The nanobody in this design series covers a mostly helical patch on a DUF4326 domain-containing protein from Bosea. The patch combines a short loop with exposed hydrophobic side chains and both acidic and basic residues. All structures and effects described here are model predictions, and none has been tested in an experiment.

Target sequence: MSAPIRLQLSRRKGFDLQAVSQATNGLDAINVARPSILGNPFIVGTHGTRAECVRLFLAICDGLVPLTLGDGVFEAARAYPYVVEAQTRRLKGKNLACWCTRPKPGEADLCHAAVLLGWVNNDDVETRRAALLPICEAVR

Starting nanobody: DVQLQESGGGLVQAGGSLRLSCAASGSSISRYIAGWWRQAPGKEREFVARIGRLGSTYLADSVKGRFTISIDSAENTLALQMNRLKPEDTAVYYCFAELGDSYWGQGTQVTVSS

Predicted structure:
Amino acid sequence: MSAPIRLQLSRRKGFDLQAVSQATNGLDAINVARPSILGNPFIVGTHGTRAECVRLFLAICDGLVPLTLGDGVFEAARAYPYVVEAQTRRLKGKNLACWCTRPKPGEADLCHAAVLLGWVNNDDVETRRAALLPICEAVR
Amino acid sequence: DVQLQESGGGLVQAGGSLRLSCAASGSSISRYIAGWWRQAPGKEREFVARIGRLGSTYLADSVKGRFTISIDSAENTLALQMNRLKPEDTAVYYCFAELGDSYWGQGTQVTVSS
């Protein structure tokens, strides 16, 4: 059984996410980019750099949401742990897709979809923490 | 639903240590934001510590540097290590778990003598 991976969406004519996913490792894919309910509510440029927005995304998955954010973003962030929990069964074992550019070899994948991969495929806190460690270090 | 049972309370002299445990059943404790509150006689409940679903921790200022919160996933337990205890730490300590709904233990008494 192949390990789920993060895929990059494309606007190229003829792009077919499921076909790309199947060709890559035989798994189905789920698009988790905005405007999906699973999209990162923290927007690059608005809420910070890519690293800062991923750090904030990790914080809402963890359940420790900064209180300094605005009303609309704060409300979505408070609900997000429950949204991820409700979706875990559907996302587990699937490739997850977003628009973010794939990282260079040796670099952490600074993408909320990579956070979701590590989250939903690791039920135990220790294995989840280990799976997410490269991202957590990169956004520190 | 998760059921929580505290243990490890007792009488200890000032400067001593205690380790509280909260056994979870019915669900994995690591699904939840979990933690501890305490209530001293005649006072309102006071937040002590919590641990997030990725293991990040947040402790009240009054216990920072003295208390440590942790989860043992294999035993499905939440722990509070309490060091350099002071008489003002005397209270009933309650375990909680939260994910939308909140779940609470029955409490365990900690008494710190001078």

Numbering is sequential along each chain and follows no antibody scheme. Each variant is built on and compared with the reference, the best design up to that point.

## Variant 1: position 56

The replacement is serine 56 to aspartate in CDR2, where the serine hydrogen-bonds to target Asp62. The predicted effect on binding is positive, and this variant becomes the reference. Asp56 forms a salt bridge with target Arg129, which probably outweighs the like charge of nearby Asp62. Framework Ser73 also gains hydrogen bonds to target Glu126.

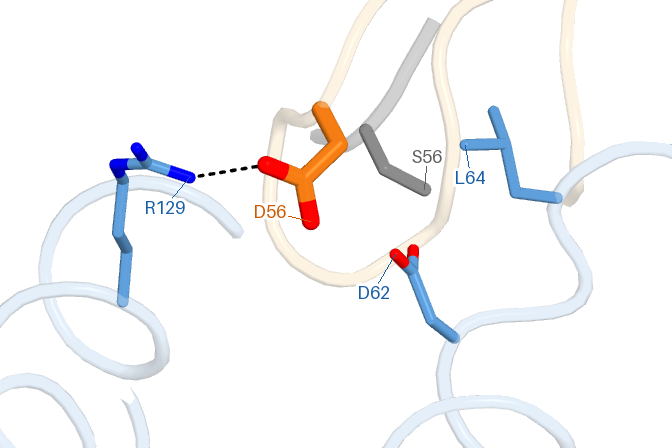
Serine 56 to aspartate, with the old side chain in gray, the new one in orange, and target Asp62, Leu64 and Arg129 in blue. Throughout, dashed lines are the polar contacts of just the one model drawn; the text goes by what most predictions agree on, which may be fewer bonds.

## Variant 2: position 53

Arginine 53 to glutamine changes a well-connected CDR2 residue. On the target, the arginine hydrogen-bonds with Cys61, Asp62 and Arg128, lies against Pro81 and Trp119, and forms a salt bridge with Glu85. Due to this replacement, the predicted interaction is severely undermined. The model cannot place the nanobody reliably. Glutamine is polar but shorter and uncharged, so it probably cannot span the same partners.

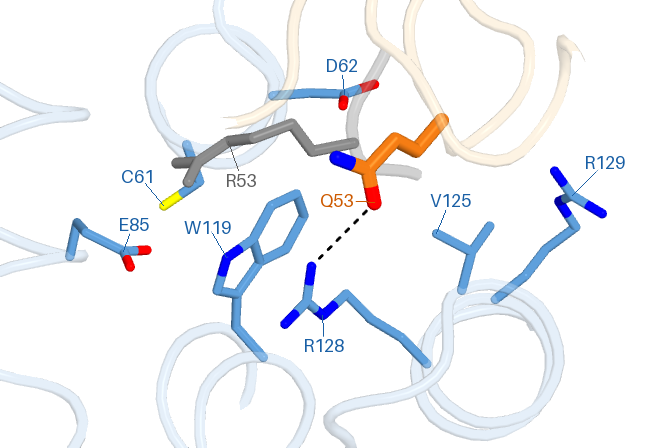
Arginine 53 to glutamine, with target Cys61, Asp62, Glu85 and Trp119.

## Variant 3: position 53

Arginine 53 to phenylalanine puts a ring where the arginine runs past target Pro81 and Trp119. The modelled interaction between the target and this variant suffers badly. No dependable binding mode emerges. A ring might suit those two neighbors, but it offers nothing to target Glu85 or the Cys61 backbone.

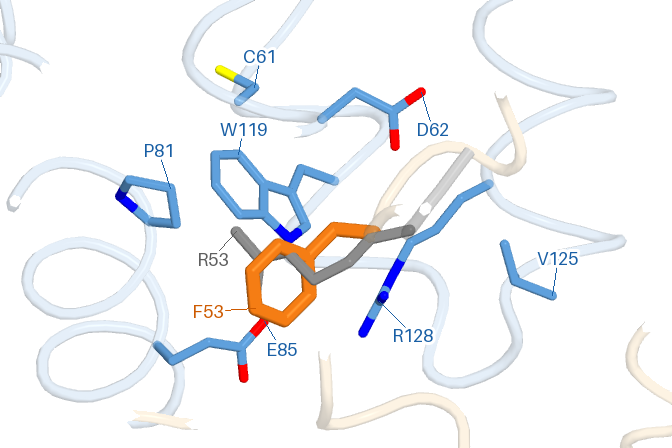
Arginine 53 to phenylalanine, with target Cys61, Pro81, Glu85 and Trp119.

## Variant 4: positions 31, 33, 52 and 55

This variant combines arginine 31 to tyrosine and isoleucine 33 to tyrosine in CDR1 with glycine 52 to threonine and glycine 55 to serine in CDR2. Arg31 pairs with target Glu85, Ile33 rests on target Gly63, and both glycines graze target Asp62 and its surroundings. Here is the call: predicted binding is sharply down. The placement is uncertain. Added bulk may crowd the interface, but this variant alone cannot single out a cause.

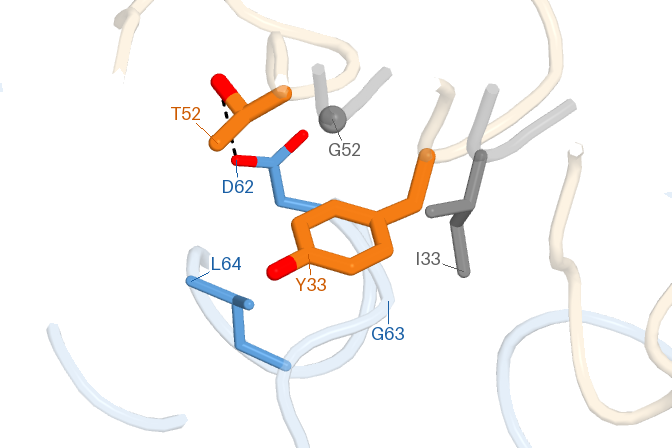
Isoleucine 33 to tyrosine and glycine 52 to threonine, with target Asp62, Gly63 and Leu64.

## Variant 5: position 55

Here glycine 55 to serine comes alone. The glycine lightly brushes target Asp62, Val125 and Arg129. The computed effect on binding is strongly negative. Ser55 makes little contact itself, but binder Ser30 loses its hold on target Asp124, Val125 and Arg128, and binder Arg53 ends up near the like charge of Arg128. The nanobody seems to shift, and this replacement could be enough to account for the previous result.

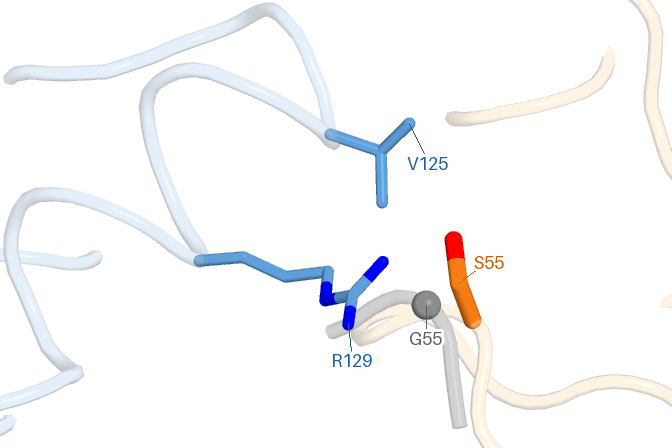
Glycine 55 to serine, with target Val125 and Arg129.

## Variant 6: position 30

Serine 30 to arginine alters CDR1, where the serine sits against target Asp124 and hydrogen-bonds with Val125 and Arg128. Due to this replacement, the modelled interaction is greatly weakened. No trustworthy pose is found. With its surroundings unchanged, a long side chain may be unable to reproduce the serine's close approach.

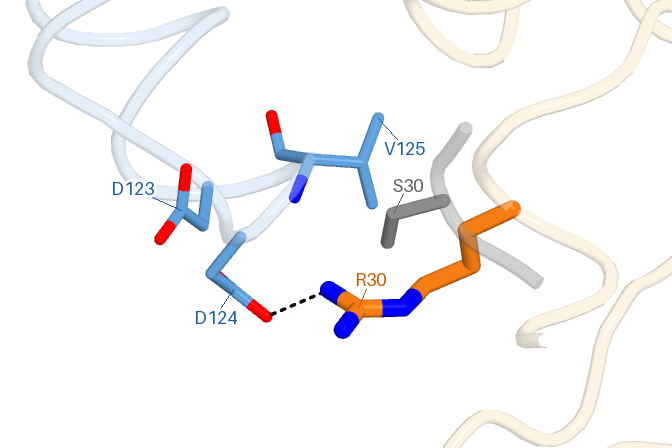
Serine 30 to arginine, with target Asp123, Asp124 and Val125.

## Variant 7: position 53

Arginine 53 to leucine puts a branched hydrocarbon in place of the residue bridging target Cys61 and Glu85. The predicted interaction suffers heavily. Again the nanobody has no convincing placement. Polar, aromatic and aliphatic substitutes all fare alike, suggesting that this site needs arginine's combination of reach, charge and hydrogen-bond donors.

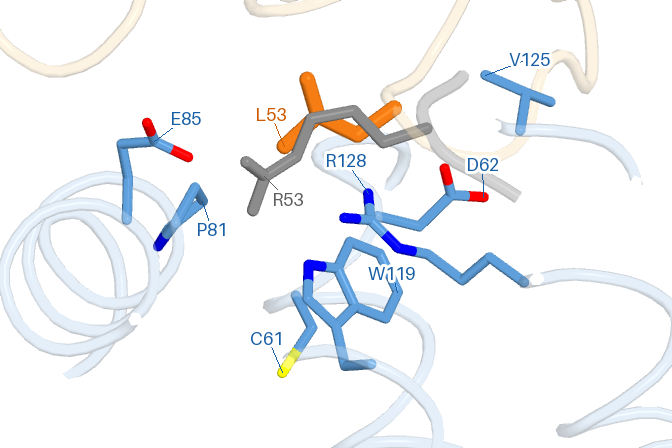
Arginine 53 to leucine, with target Cys61, Pro81, Glu85 and Trp119.

## Variant 8: position 54

Leucine 54 to isoleucine reshapes a CDR2 side chain nestled against target Asp62, Trp119 and Arg128, with backbone hydrogen bonds to Asp62 and Arg129. The call is that predicted binding is flat, so Leu54 stays. Isoleucine keeps those contacts and adds target Leu58 and Leu132, while binder Arg53 loses some packing against Asp62. The pocket appears to accept either hydrophobic shape.

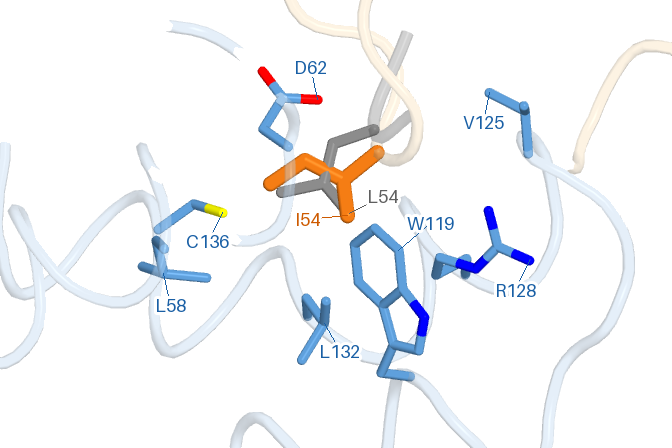
Leucine 54 to isoleucine, with target Leu58, Asp62, Trp119, Arg128 and Leu132.

## Variant 9: position 56

Aspartate 56 to arginine reverses the charge that lies near target Asp62 and pairs with target Arg129. The expected effect on binding is strongly negative. The model settles on no reliable complex. Although arginine could in principle pair with Asp62, its bulk and repulsion from Arg129 probably matter more.

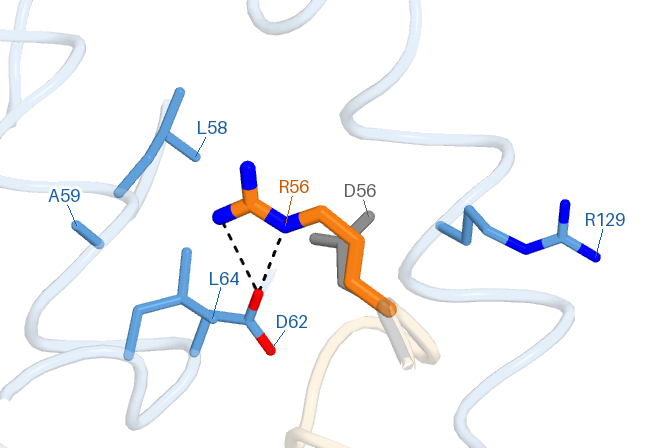
Aspartate 56 to arginine, with target Asp62, Leu64 and Arg129.

## Variant 10: position 50

Arginine 50 to leucine changes a CDR2 residue that only skims target Val65 in the reference. The predicted interaction is essentially undisturbed, and Arg50 stays. Leu50 settles against target Leu64, a sensible hydrophobic match that apparently only makes up for what the arginine provides.

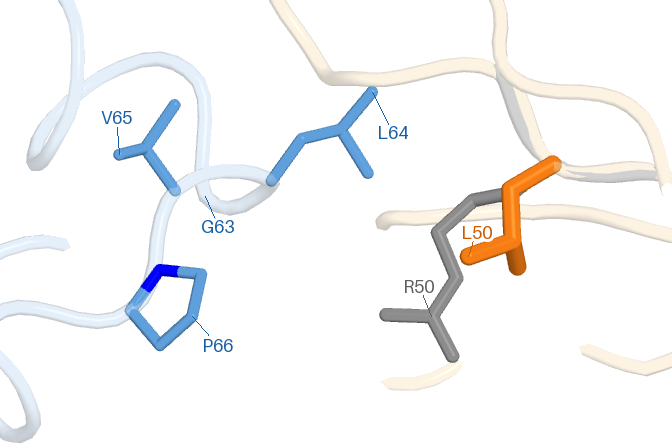
Arginine 50 to leucine, with target Leu64, Val65 and Pro66.

## Variant 11: position 100

Glycine 100 to arginine adds a side chain in CDR3, where the glycine backbone hydrogen-bonds to target Tyr82. The modelled interaction benefits, and this variant becomes the reference. Arg100 both hydrogen-bonds to Tyr82 and lies against it. The gain likely comes from covering an aromatic surface that glycine leaves open.

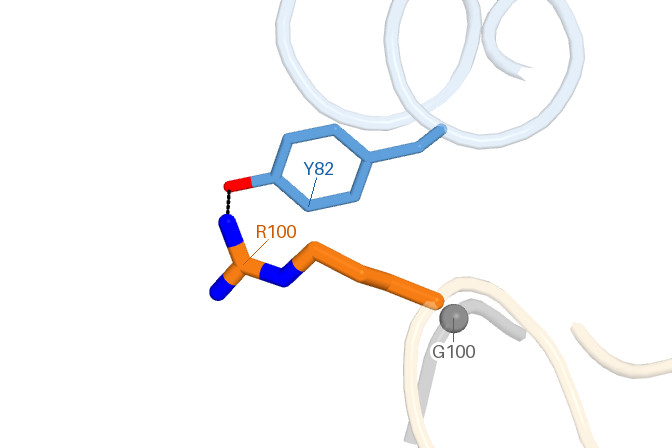
Glycine 100 to arginine, with target Tyr82.

## Variant 12: position 30

Serine 30 to arginine returns, now alongside Arg100. The serine touches target Asp124 and hydrogen-bonds with Val125 and Arg128. The call is that computed binding is far down. Arg30 retains only packing against Val125. Binder Arg53 also loses its hydrogen bond to target Arg128, and binder Asp56 loses its salt bridge, so the disturbance seems to spread into CDR2.

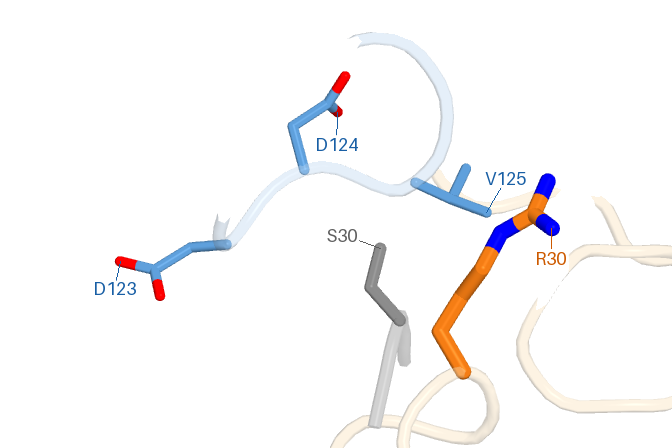
Serine 30 to arginine, with target Asp123, Asp124 and Val125.

## Variant 13: position 31

Arginine 31 to histidine changes a CDR1 residue that lies along target Glu85 and forms a salt bridge with it. The predicted effect is about neutral, so the reference stands. His31 keeps the packing without the salt bridge. That charge pair looks dispensable, perhaps because binder Arg53 already engages Glu85.

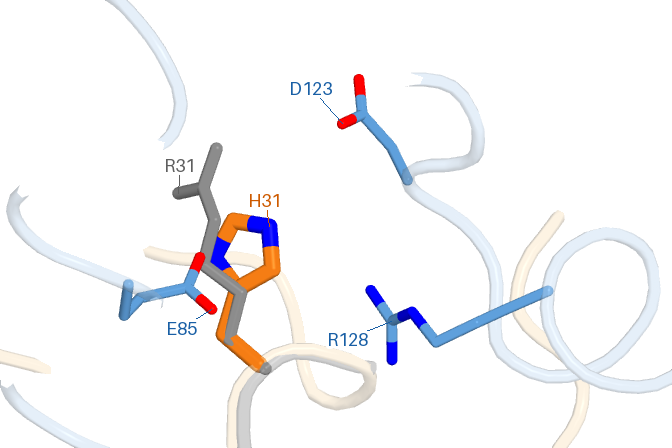
Arginine 31 to histidine, with target Glu85, Asp123 and Arg128.

## Variant 14: position 30

Serine 30 to leucine removes the hydroxyl that bonds to the backbone of target Val125. Due to this replacement, the predicted interaction is badly undermined. The pose becomes unreliable. Since uncharged leucine fares as poorly as arginine alone, size or the lost hydrogen bond is a likelier cause than charge.

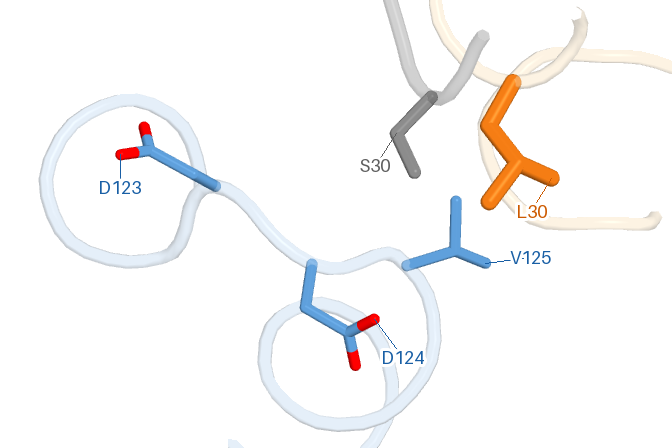
Serine 30 to leucine, with target Asp123, Asp124 and Val125.

## Variant 15: positions 30, 31, 55 and 58

The replacements are serine 30 to arginine, arginine 31 to proline, glycine 55 to alanine and tyrosine 58 to aspartate. On the target, Ser30 bonds with Val125 and Arg128, Arg31 pairs with Glu85, Gly55 brushes Asp62, Val125 and Arg129, and Tyr58 leans on Leu64. The predicted interaction benefits, and all four are carried forward.

Pro31 rests against Glu85, while the other three new residues make only faint contact. Elsewhere, binder Ile33 reaches target Pro81, framework Phe47 meets target Leu67, and binder Arg50 hydrogen-bonds to the backbone of target Val65. Contacts with target Asp124 and Arg128 are reduced. The nanobody may be leaning toward the target loop, which would make Ser30 less necessary and explain why Arg30 is now tolerated. No single replacement can take the credit.

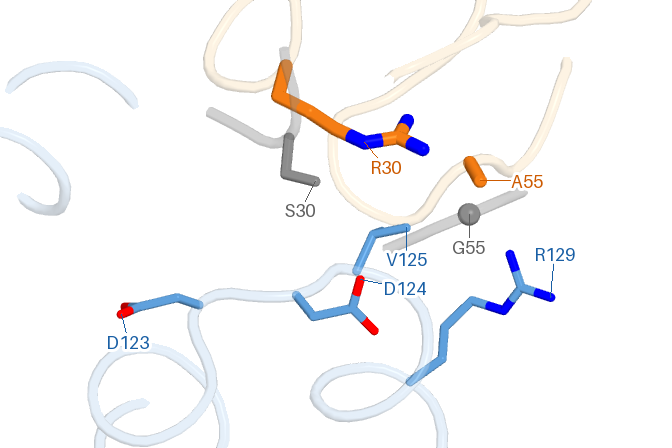
Serine 30 to arginine and glycine 55 to alanine, with target Asp123, Asp124, Val125 and Arg129.

## The overall best design

Variant 15 is the best design, with a confidently modelled interface and far better predicted binding than the start. It carries Arg30, Pro31, Ala55, Asp56, Asp58 and Arg100.

Final nanobody: DVQLQESGGGLVQAGGSLRLSCAASGSSIRPYIAGWWRQAPGKEREFVARIGRLADTDLADSVKGRFTISIDSAENTLALQMNRLKPEDTAVYYCFAELRDSYWGQGTQVTVSS

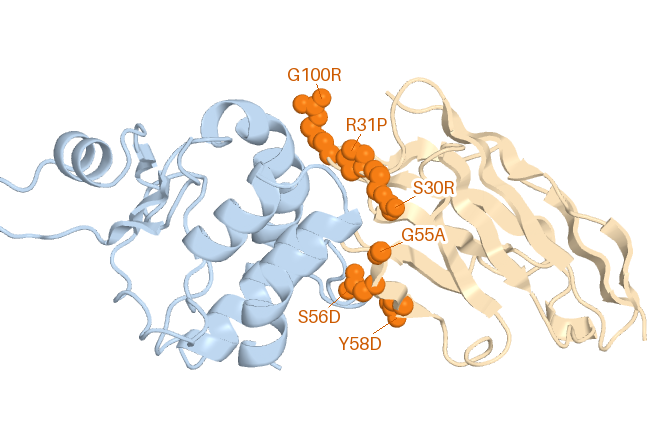
The final complex, with the target in pale blue, the nanobody in pale orange and the changed side chains as orange spheres.

## What this target wants

The predictions favor a CDR2 anchor. Arginine at binder position 53 links target Cys61, Asp62 and Glu85, and leucine or isoleucine at 54 fills the pocket by target Trp119. Aspartate is preferred at 56, although its salt bridge to target Arg129 is not evident in the final model.

Around that anchor, the models favor binder Arg100 on target Tyr82, and they retain binder Leu99 beside it and binder Ile33, Phe47 and Arg50 along the target loop. Binder positions 31 and 50 appear not to need a positive charge.

The predictions argue against replacing Arg53, putting arginine at 56 or serine at 55, or enlarging Ser30 on its own. Arg30 is favored only as part of the combination with Pro31, Ala55 and Asp58.